The target is a dynein light chain from Branchiostoma. Its binding site combines exposed beta strands, a flanking helix and nearby loops.

Target sequence: MAAVKQAVKDLFQSDDSSDPGDVKVNIKQCEMPDDMKDHAVATAKPLVAEKKPHKDIASALKKEFDGKYEPTFVCIVGTDFGSSITHTKDCFIYMYMNKTAIMLFKV

The starting design was an 82-residue minibinder: SITYTYNVKGLEGILSFTKISDDLIKAKFEVEDDDGNYFYFESELPKNDKEKRKKIRDVVKSFMSSIAKEKGGEVEETLTIN

Predicted starting complex, target first:
Amino acid sequence: MAAVKQAVKDLFQSDDSSDPGDVKVNIKQCEMPDDMKDHAVATAKPLVAEKKPHKDIASALKKEFDGKYEPTFVCIVGTDFGSSITHTKDCFIYMYMNKTAIMLFKV
Amino acid sequence: SITYTYNVKGLEGILSFTKISDDLIKAKFEVEDDDGNYFYFESELPKNDKEKRKKIRDVVKSFMSSIAKEKGGEVEETLTIN
């Protein structure tokens, strides 16, 4: 049983870290349901991989979330900004994708 | 429209609230620093939702204050009504 588990894990982790368009995701804080978190990651990843301007990433992510989950969301995108913004415990994520910092939350 | 201009050591961020219709306001904020960081958001909100306007303004002030802390300065806020 352990050998089968390891073989499955190796298959899913045998990818090359130099894959084109691969984006390193580092979630610093997340206070949203897992499906919402996964959607935020999935929406932002291709935009970061395409090296879209931060303005375009913030606009796209905010508009997607307002359409899918009820307005109103705020999205902040940069390379280095403080995480001192006080928030409630609902619909908040702060993450890095490569060197791109993304903060998305509902107001 | 109502505009809040935030200045920290020459870096300027502009938060604007512009009427879209009788019931809707568009909030927009953008700033780019010398390191290439771009801080941008855009939101449509009900005209009567003063709490959301305050929350957005507080978020913007918090961000500009974090820049002020890194640069050793203070945030200057200026209100303009057009």

Every structure and outcome here was computed rather than measured, with binding judged from predicted interfaces. All changes were to the binder, and each trial was compared with the parent, the best design up to that point.

Trial 1 changed Y to I at position 40 in the fourth strand, where the tyrosine had rested against target K55. Predicted affinity increased, and this became the parent. The binder shifted, with I40 meeting target A58, S59, K62 and C75 and forming a backbone hydrogen bond with C75. Some contacts elsewhere were lost, but binder G36 gained a hydrogen bond to target H54. The smaller, branched side chain probably let the strand settle closer.

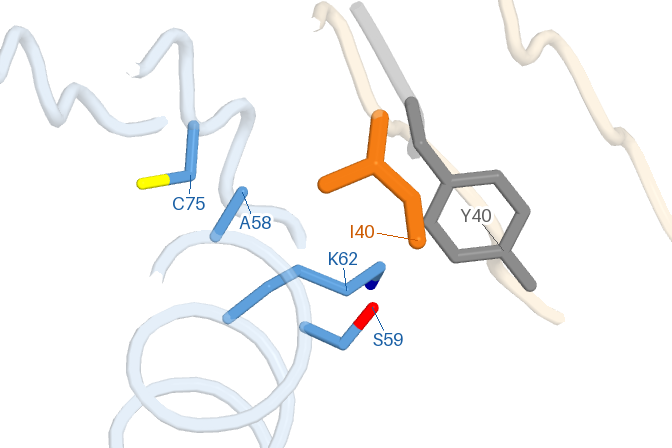
Y to I at position 40 beside target A58, S59, K62 and C75, with the old binder laid onto the new pose (old side chain gray, new orange, target blue). Only one of the repeated predictions is pictured each time, with dashes for its possible hydrogen bonds; some don't hold up in repeat predictions, and the text doesn't count them.

Trial 2 combined N to Y at position 37, Y to E at 38 and K to T at 52. N37 had touched target G78 and F81 and hydrogen-bonded to the T79 and D80 backbone. Y38 had lain against target H54 and K55, pairing backbones with V77, while K52, in the binder's helix, grazed target P71, T72 and V107. Predicted binding was far weaker, with no reliable pose. Losing the ring at 38 may have mattered, though the changes cannot be separated.

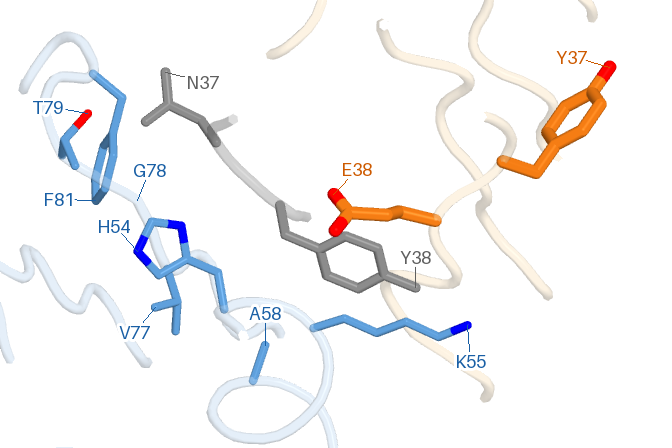
Y to E at 38 and N to Y at 37, overlaid on the parent's pose near target H54, K55, V77 and F81.

Trial 3 changed E to R at position 30 in the third strand, K to Y at 52 and K to V at 55. E30 had brushed target K55, and both binder lysines had lightly touched target V107. The modelled interaction got weaker. Y52 and V55 both packed against V107, while R30 found no stable partner. Removing an acid near a target lysine may have outweighed the extra packing.

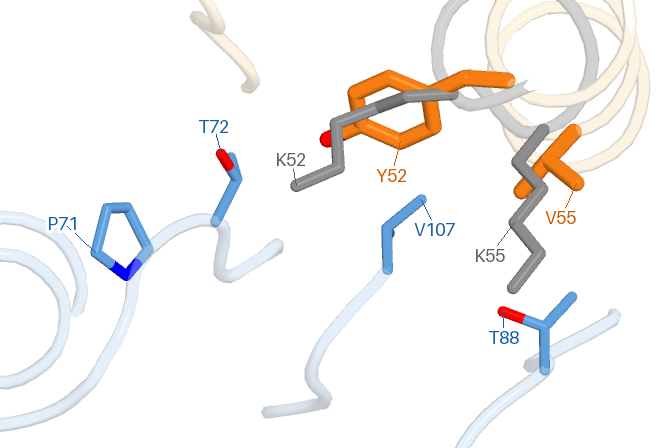
K to Y at 52 and K to V at 55, with target P71, T72, T88 and V107.

Trial 4 made three strand changes: N to I at position 37, Y to F at 38 and F to L at 41. N37 and Y38 had the contacts described above, and F41 lay on target T72 and V74. The result was a better predicted binder and the new parent. I37 touched only target F81, F38 added target A58, and L41 kept both partners. Nonpolar packing may have compensated for the lost hydrogen bonds of N37, but no single change can be credited.

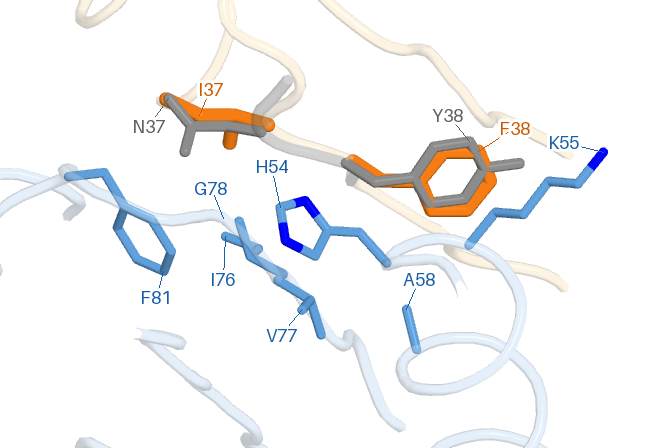
Y to F at 38 and N to I at 37, with target H54, K55, A58 and F81.

Trial 5 changed K to E at position 19, a second-strand residue with no lasting target contact. Predicted affinity fell sharply, and the binder could not be placed with confidence. The contacts do not explain this.

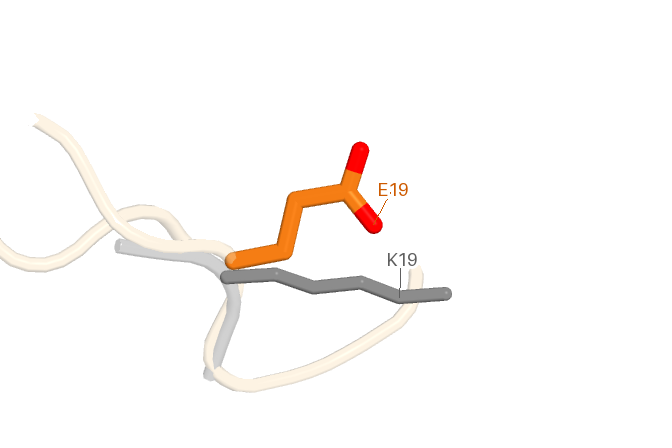
K to E at 19, overlaid on the parent's pose, with no target residue close enough to draw.

Trial 6 changed F to I at position 39, whose ring covered target V74 and I76. The modelled interaction got much weaker, leaving no dependable pose. Isoleucine is also hydrophobic, so the ring's size and shape probably mattered.

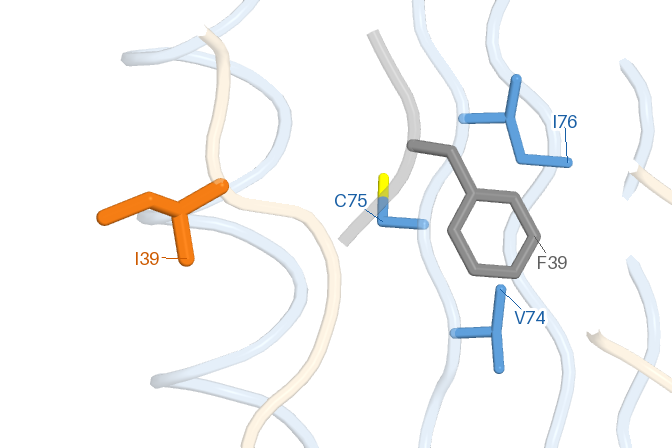
F to I at 39, overlaid on the parent's pose beside target V74, C75 and I76.

Trial 7 replaced the same ring over target V74 and I76, changing F to P at position 39. This was a far poorer predicted binder with an uncertain placement. Besides removing the ring, proline lacks a backbone NH and likely distorted the strand.

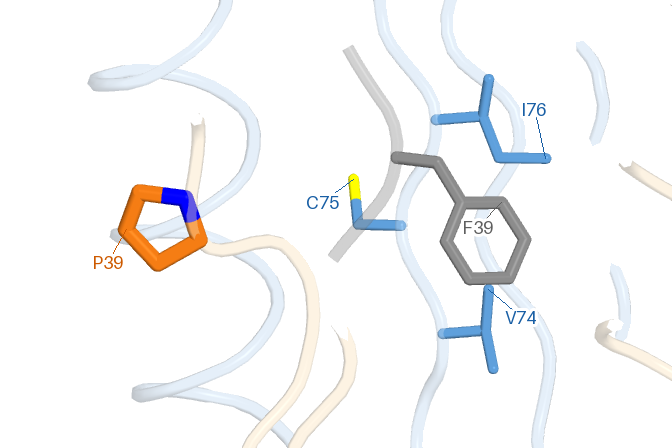
F to P at 39, overlaid on the parent's pose beside target V74, C75 and I76.

Trial 8 combined G to M at position 36, E to D at 42 and F to L at 63. G36 had a backbone-mediated hydrogen bond with target H54, and E42 had one with target K62, which it also leaned on. F63 reached from the helix to target I76 and I85. Predicted binding was much weaker, and no trustworthy pose emerged. Crowding at 36 or shorter reach at 42 or 63 could each have been responsible.

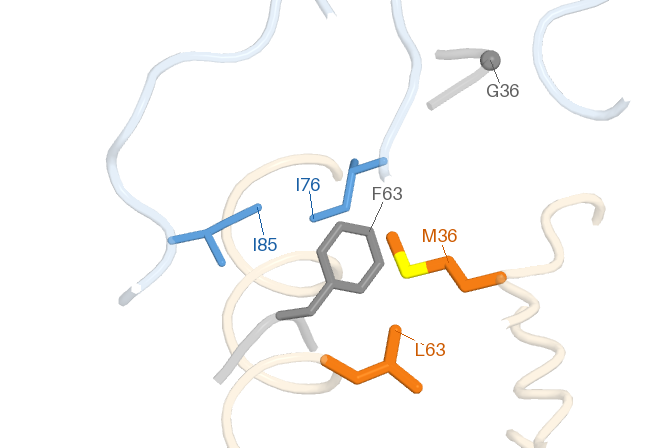
G to M at 36 and F to L at 63, overlaid on the parent's pose with target I76 and I85.

Trial 9 changed I to V at position 56, a helix residue that just reached target V107. Predicted affinity was essentially unchanged, and the parent stayed. Valine made the same light contact, suggesting that the missing carbon contributed little.

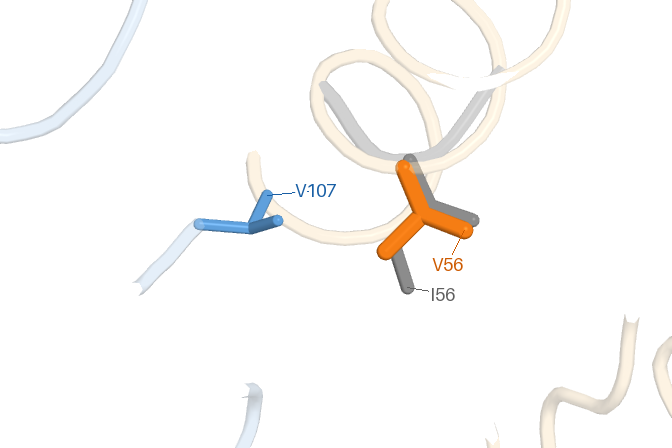
I to V at 56, with target V107.

Trial 10 changed E to S at position 42, the residue lying against and hydrogen-bonded to target K62. Predicted affinity decreased greatly, with no convincing pose. A backbone hydrogen bond could in principle survive this change, so glutamate's length or its charge beside the lysine may have been important.

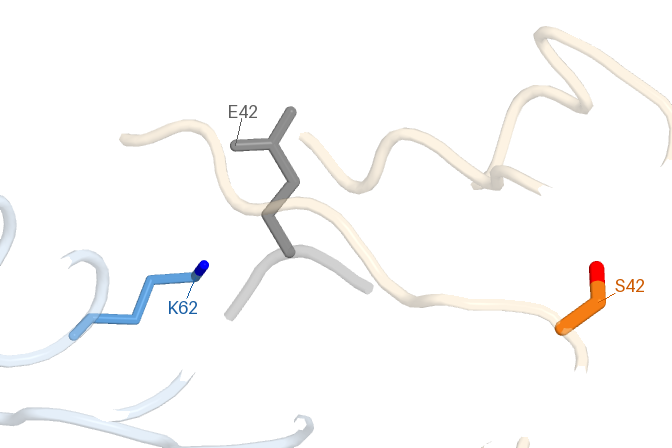
E to S at 42, overlaid on the parent's pose beside target K62.

In trial 11, I to M at position 40 replaced the side chain nestled among target A58, S59, K62 and C75. The modelled interaction got far weaker. M40 kept the backbone bond to C75 but packed only against K62. Flexible, unbranched methionine apparently filled this space less well.

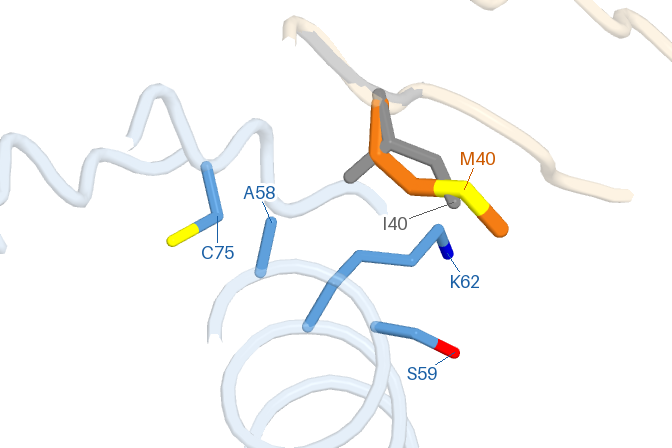
I to M at 40, with target A58, S59, K62 and C75.

Trial 12 changed F to M at position 38, which had rested on target H54, K55 and A58 and paired backbones with V77. Predicted binding was much weaker, and the pose became unreliable. A flat ring likely suited this face of the target helix better than a flexible chain.

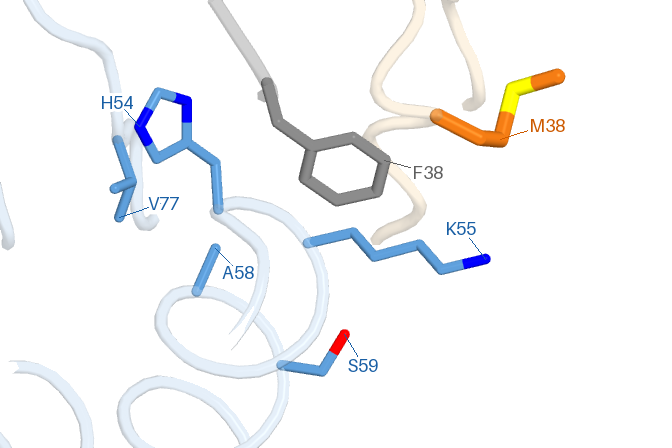
F to M at 38, overlaid on the parent's pose near target H54, K55, A58 and V77.

Trial 13 changed L to N at position 41, where leucine sat on target T72 and V74. The variant was a much poorer predicted binder and could not be placed reliably. Both phenylalanine and leucine had been accommodated here, so a polar amide probably suited the patch badly.

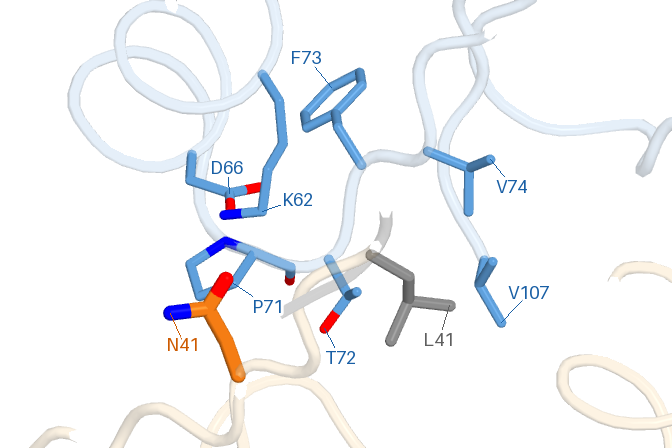
L to N at 41, overlaid on the parent's pose near target T72, F73 and V74.

Trial 14 combined F to H at position 38, I to K at 40 and S to Q at 62. F38 and I40 had packed along the target helix, and binder S62 had skimmed target T86. Predicted affinity dropped steeply, without a credible pose. A lysine near target K62 and a more polar ring at 38 are both plausible causes.

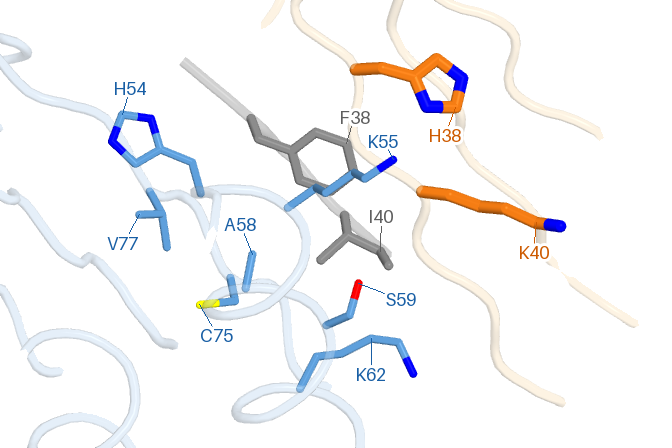
I to K at 40 and F to H at 38, overlaid on the parent's pose near target H54, K55, A58, K62 and C75.

Trial 15 changed S to R at position 43, where serine touched and hydrogen-bonded to target T72. The modelled interaction got far weaker, and the placement was uncertain. Arginine may have been too bulky to preserve that close polar contact.

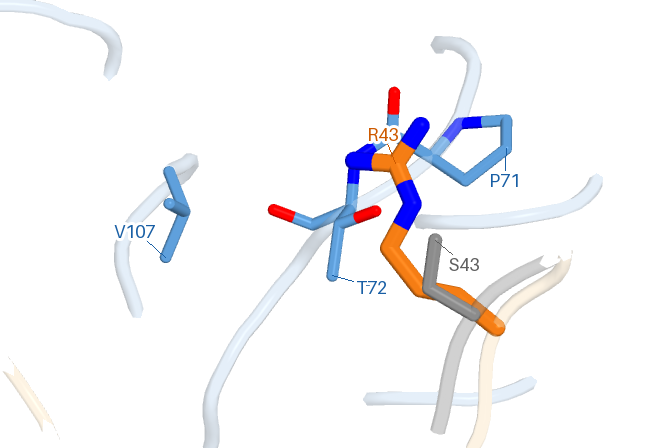
S to R at 43, overlaid on the parent's pose near target P71, T72 and V107.

Trial 16 combined F to M at position 38, K to F at 52 and V to M at 59. F38 had lain on the target helix, K52 had grazed target P71, T72 and V107, and V59 had packed against target F105 and V107. Predicted binding was again far weaker, with no dependable pose. M38 alone had done as much, so little can be concluded about the other two.

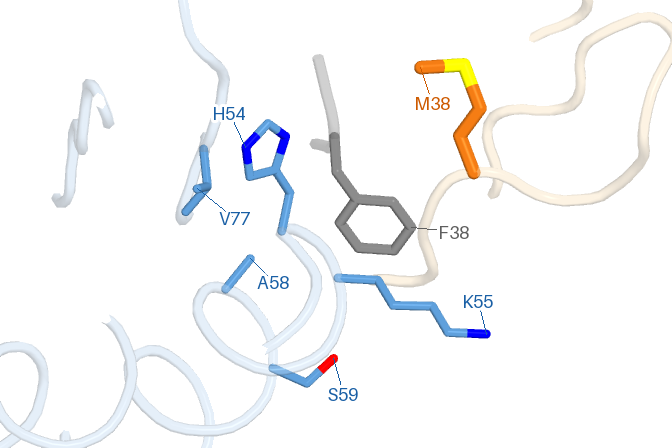
F to M at 38, overlaid on the parent's pose near target H54, K55, A58 and V77.

Trial 17 changed I to T at position 37, F to Y at 38 and E to A at 70. I37 had touched target F81, F38 had covered target H54, K55 and A58, and E70 in the helix had no persistent target contact. Predicted affinity increased, making this the parent. T37 met both target G78 and F81, Y38 lost A58 but kept its other contacts, and A70 remained clear of the target. Threonine may have fitted the loop better, though its effect was not isolated.

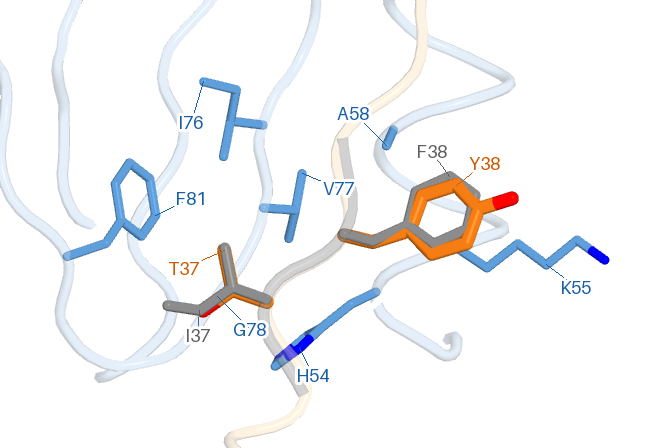
F to Y at 38 and I to T at 37, with target H54, K55, G78 and F81.

Trial 18 tried I to V at position 56 on this parent, where isoleucine still only brushed target V107. Predicted binding stayed about the same, and the change was not kept. V56 retained the light touch, and binder K52 gained a hydrogen bond to the V107 backbone without evident benefit.

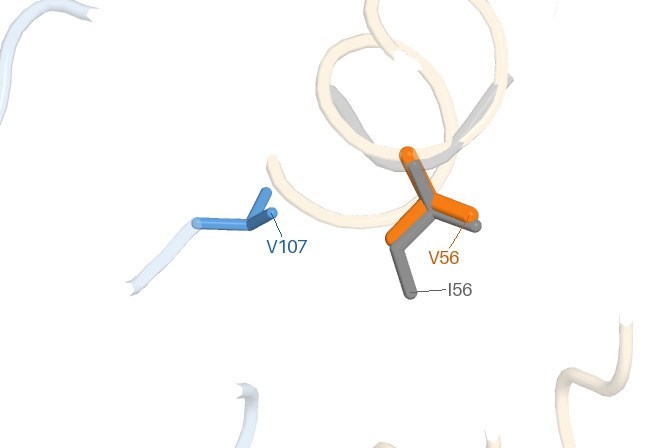
I to V at 56, next to target V107.

The best design came from trial 17 and was a far better predicted binder than the start, with a confidently modelled interface. It differed from the start by T37, I40, L41 and A70.

Final sequence: SITYTYNVKGLEGILSFTKISDDLIKAKFEVEDDDGTYFILESELPKNDKEKRKKIRDVVKSFMSSIAKAKGGEVEETLTIN

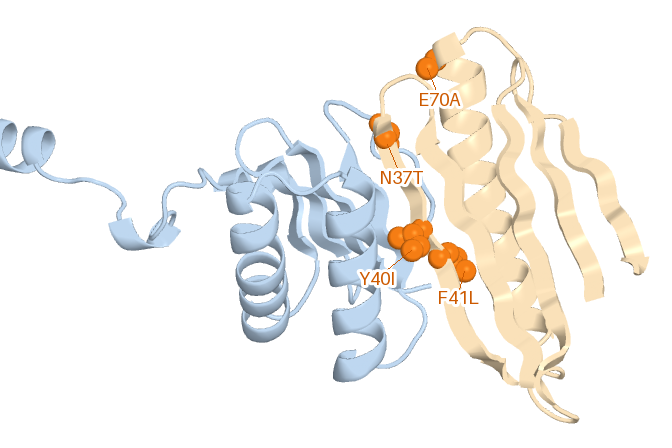
The final complex, with the target pale blue, the binder pale orange and side chains that differ from the start as orange spheres.

For this target, the predictions favor a binder strand spanning positions 36 to 43, with 38 and 40 pairing backbones with target V77 and C75. Toward the target helix, they favor F or Y at 38, branched isoleucine at 40 and glutamate at 42 beside target K62. Over target V74, they favor phenylalanine at 39 and a hydrophobic residue such as leucine at 41, followed by a small hydrogen-bonding serine at 43.

Support is less direct for G36 and T37, and for V59 and F63, which covered target F105, V107, I76 and I85, because these were only changed in groups. Position 56 accepted either I or V. The predictions argue against methionine at 38 or 40, isoleucine or proline at 39, asparagine at 41, serine at 42 and arginine at 43. They also disfavor glutamate at 19, even though that position lay outside the interface.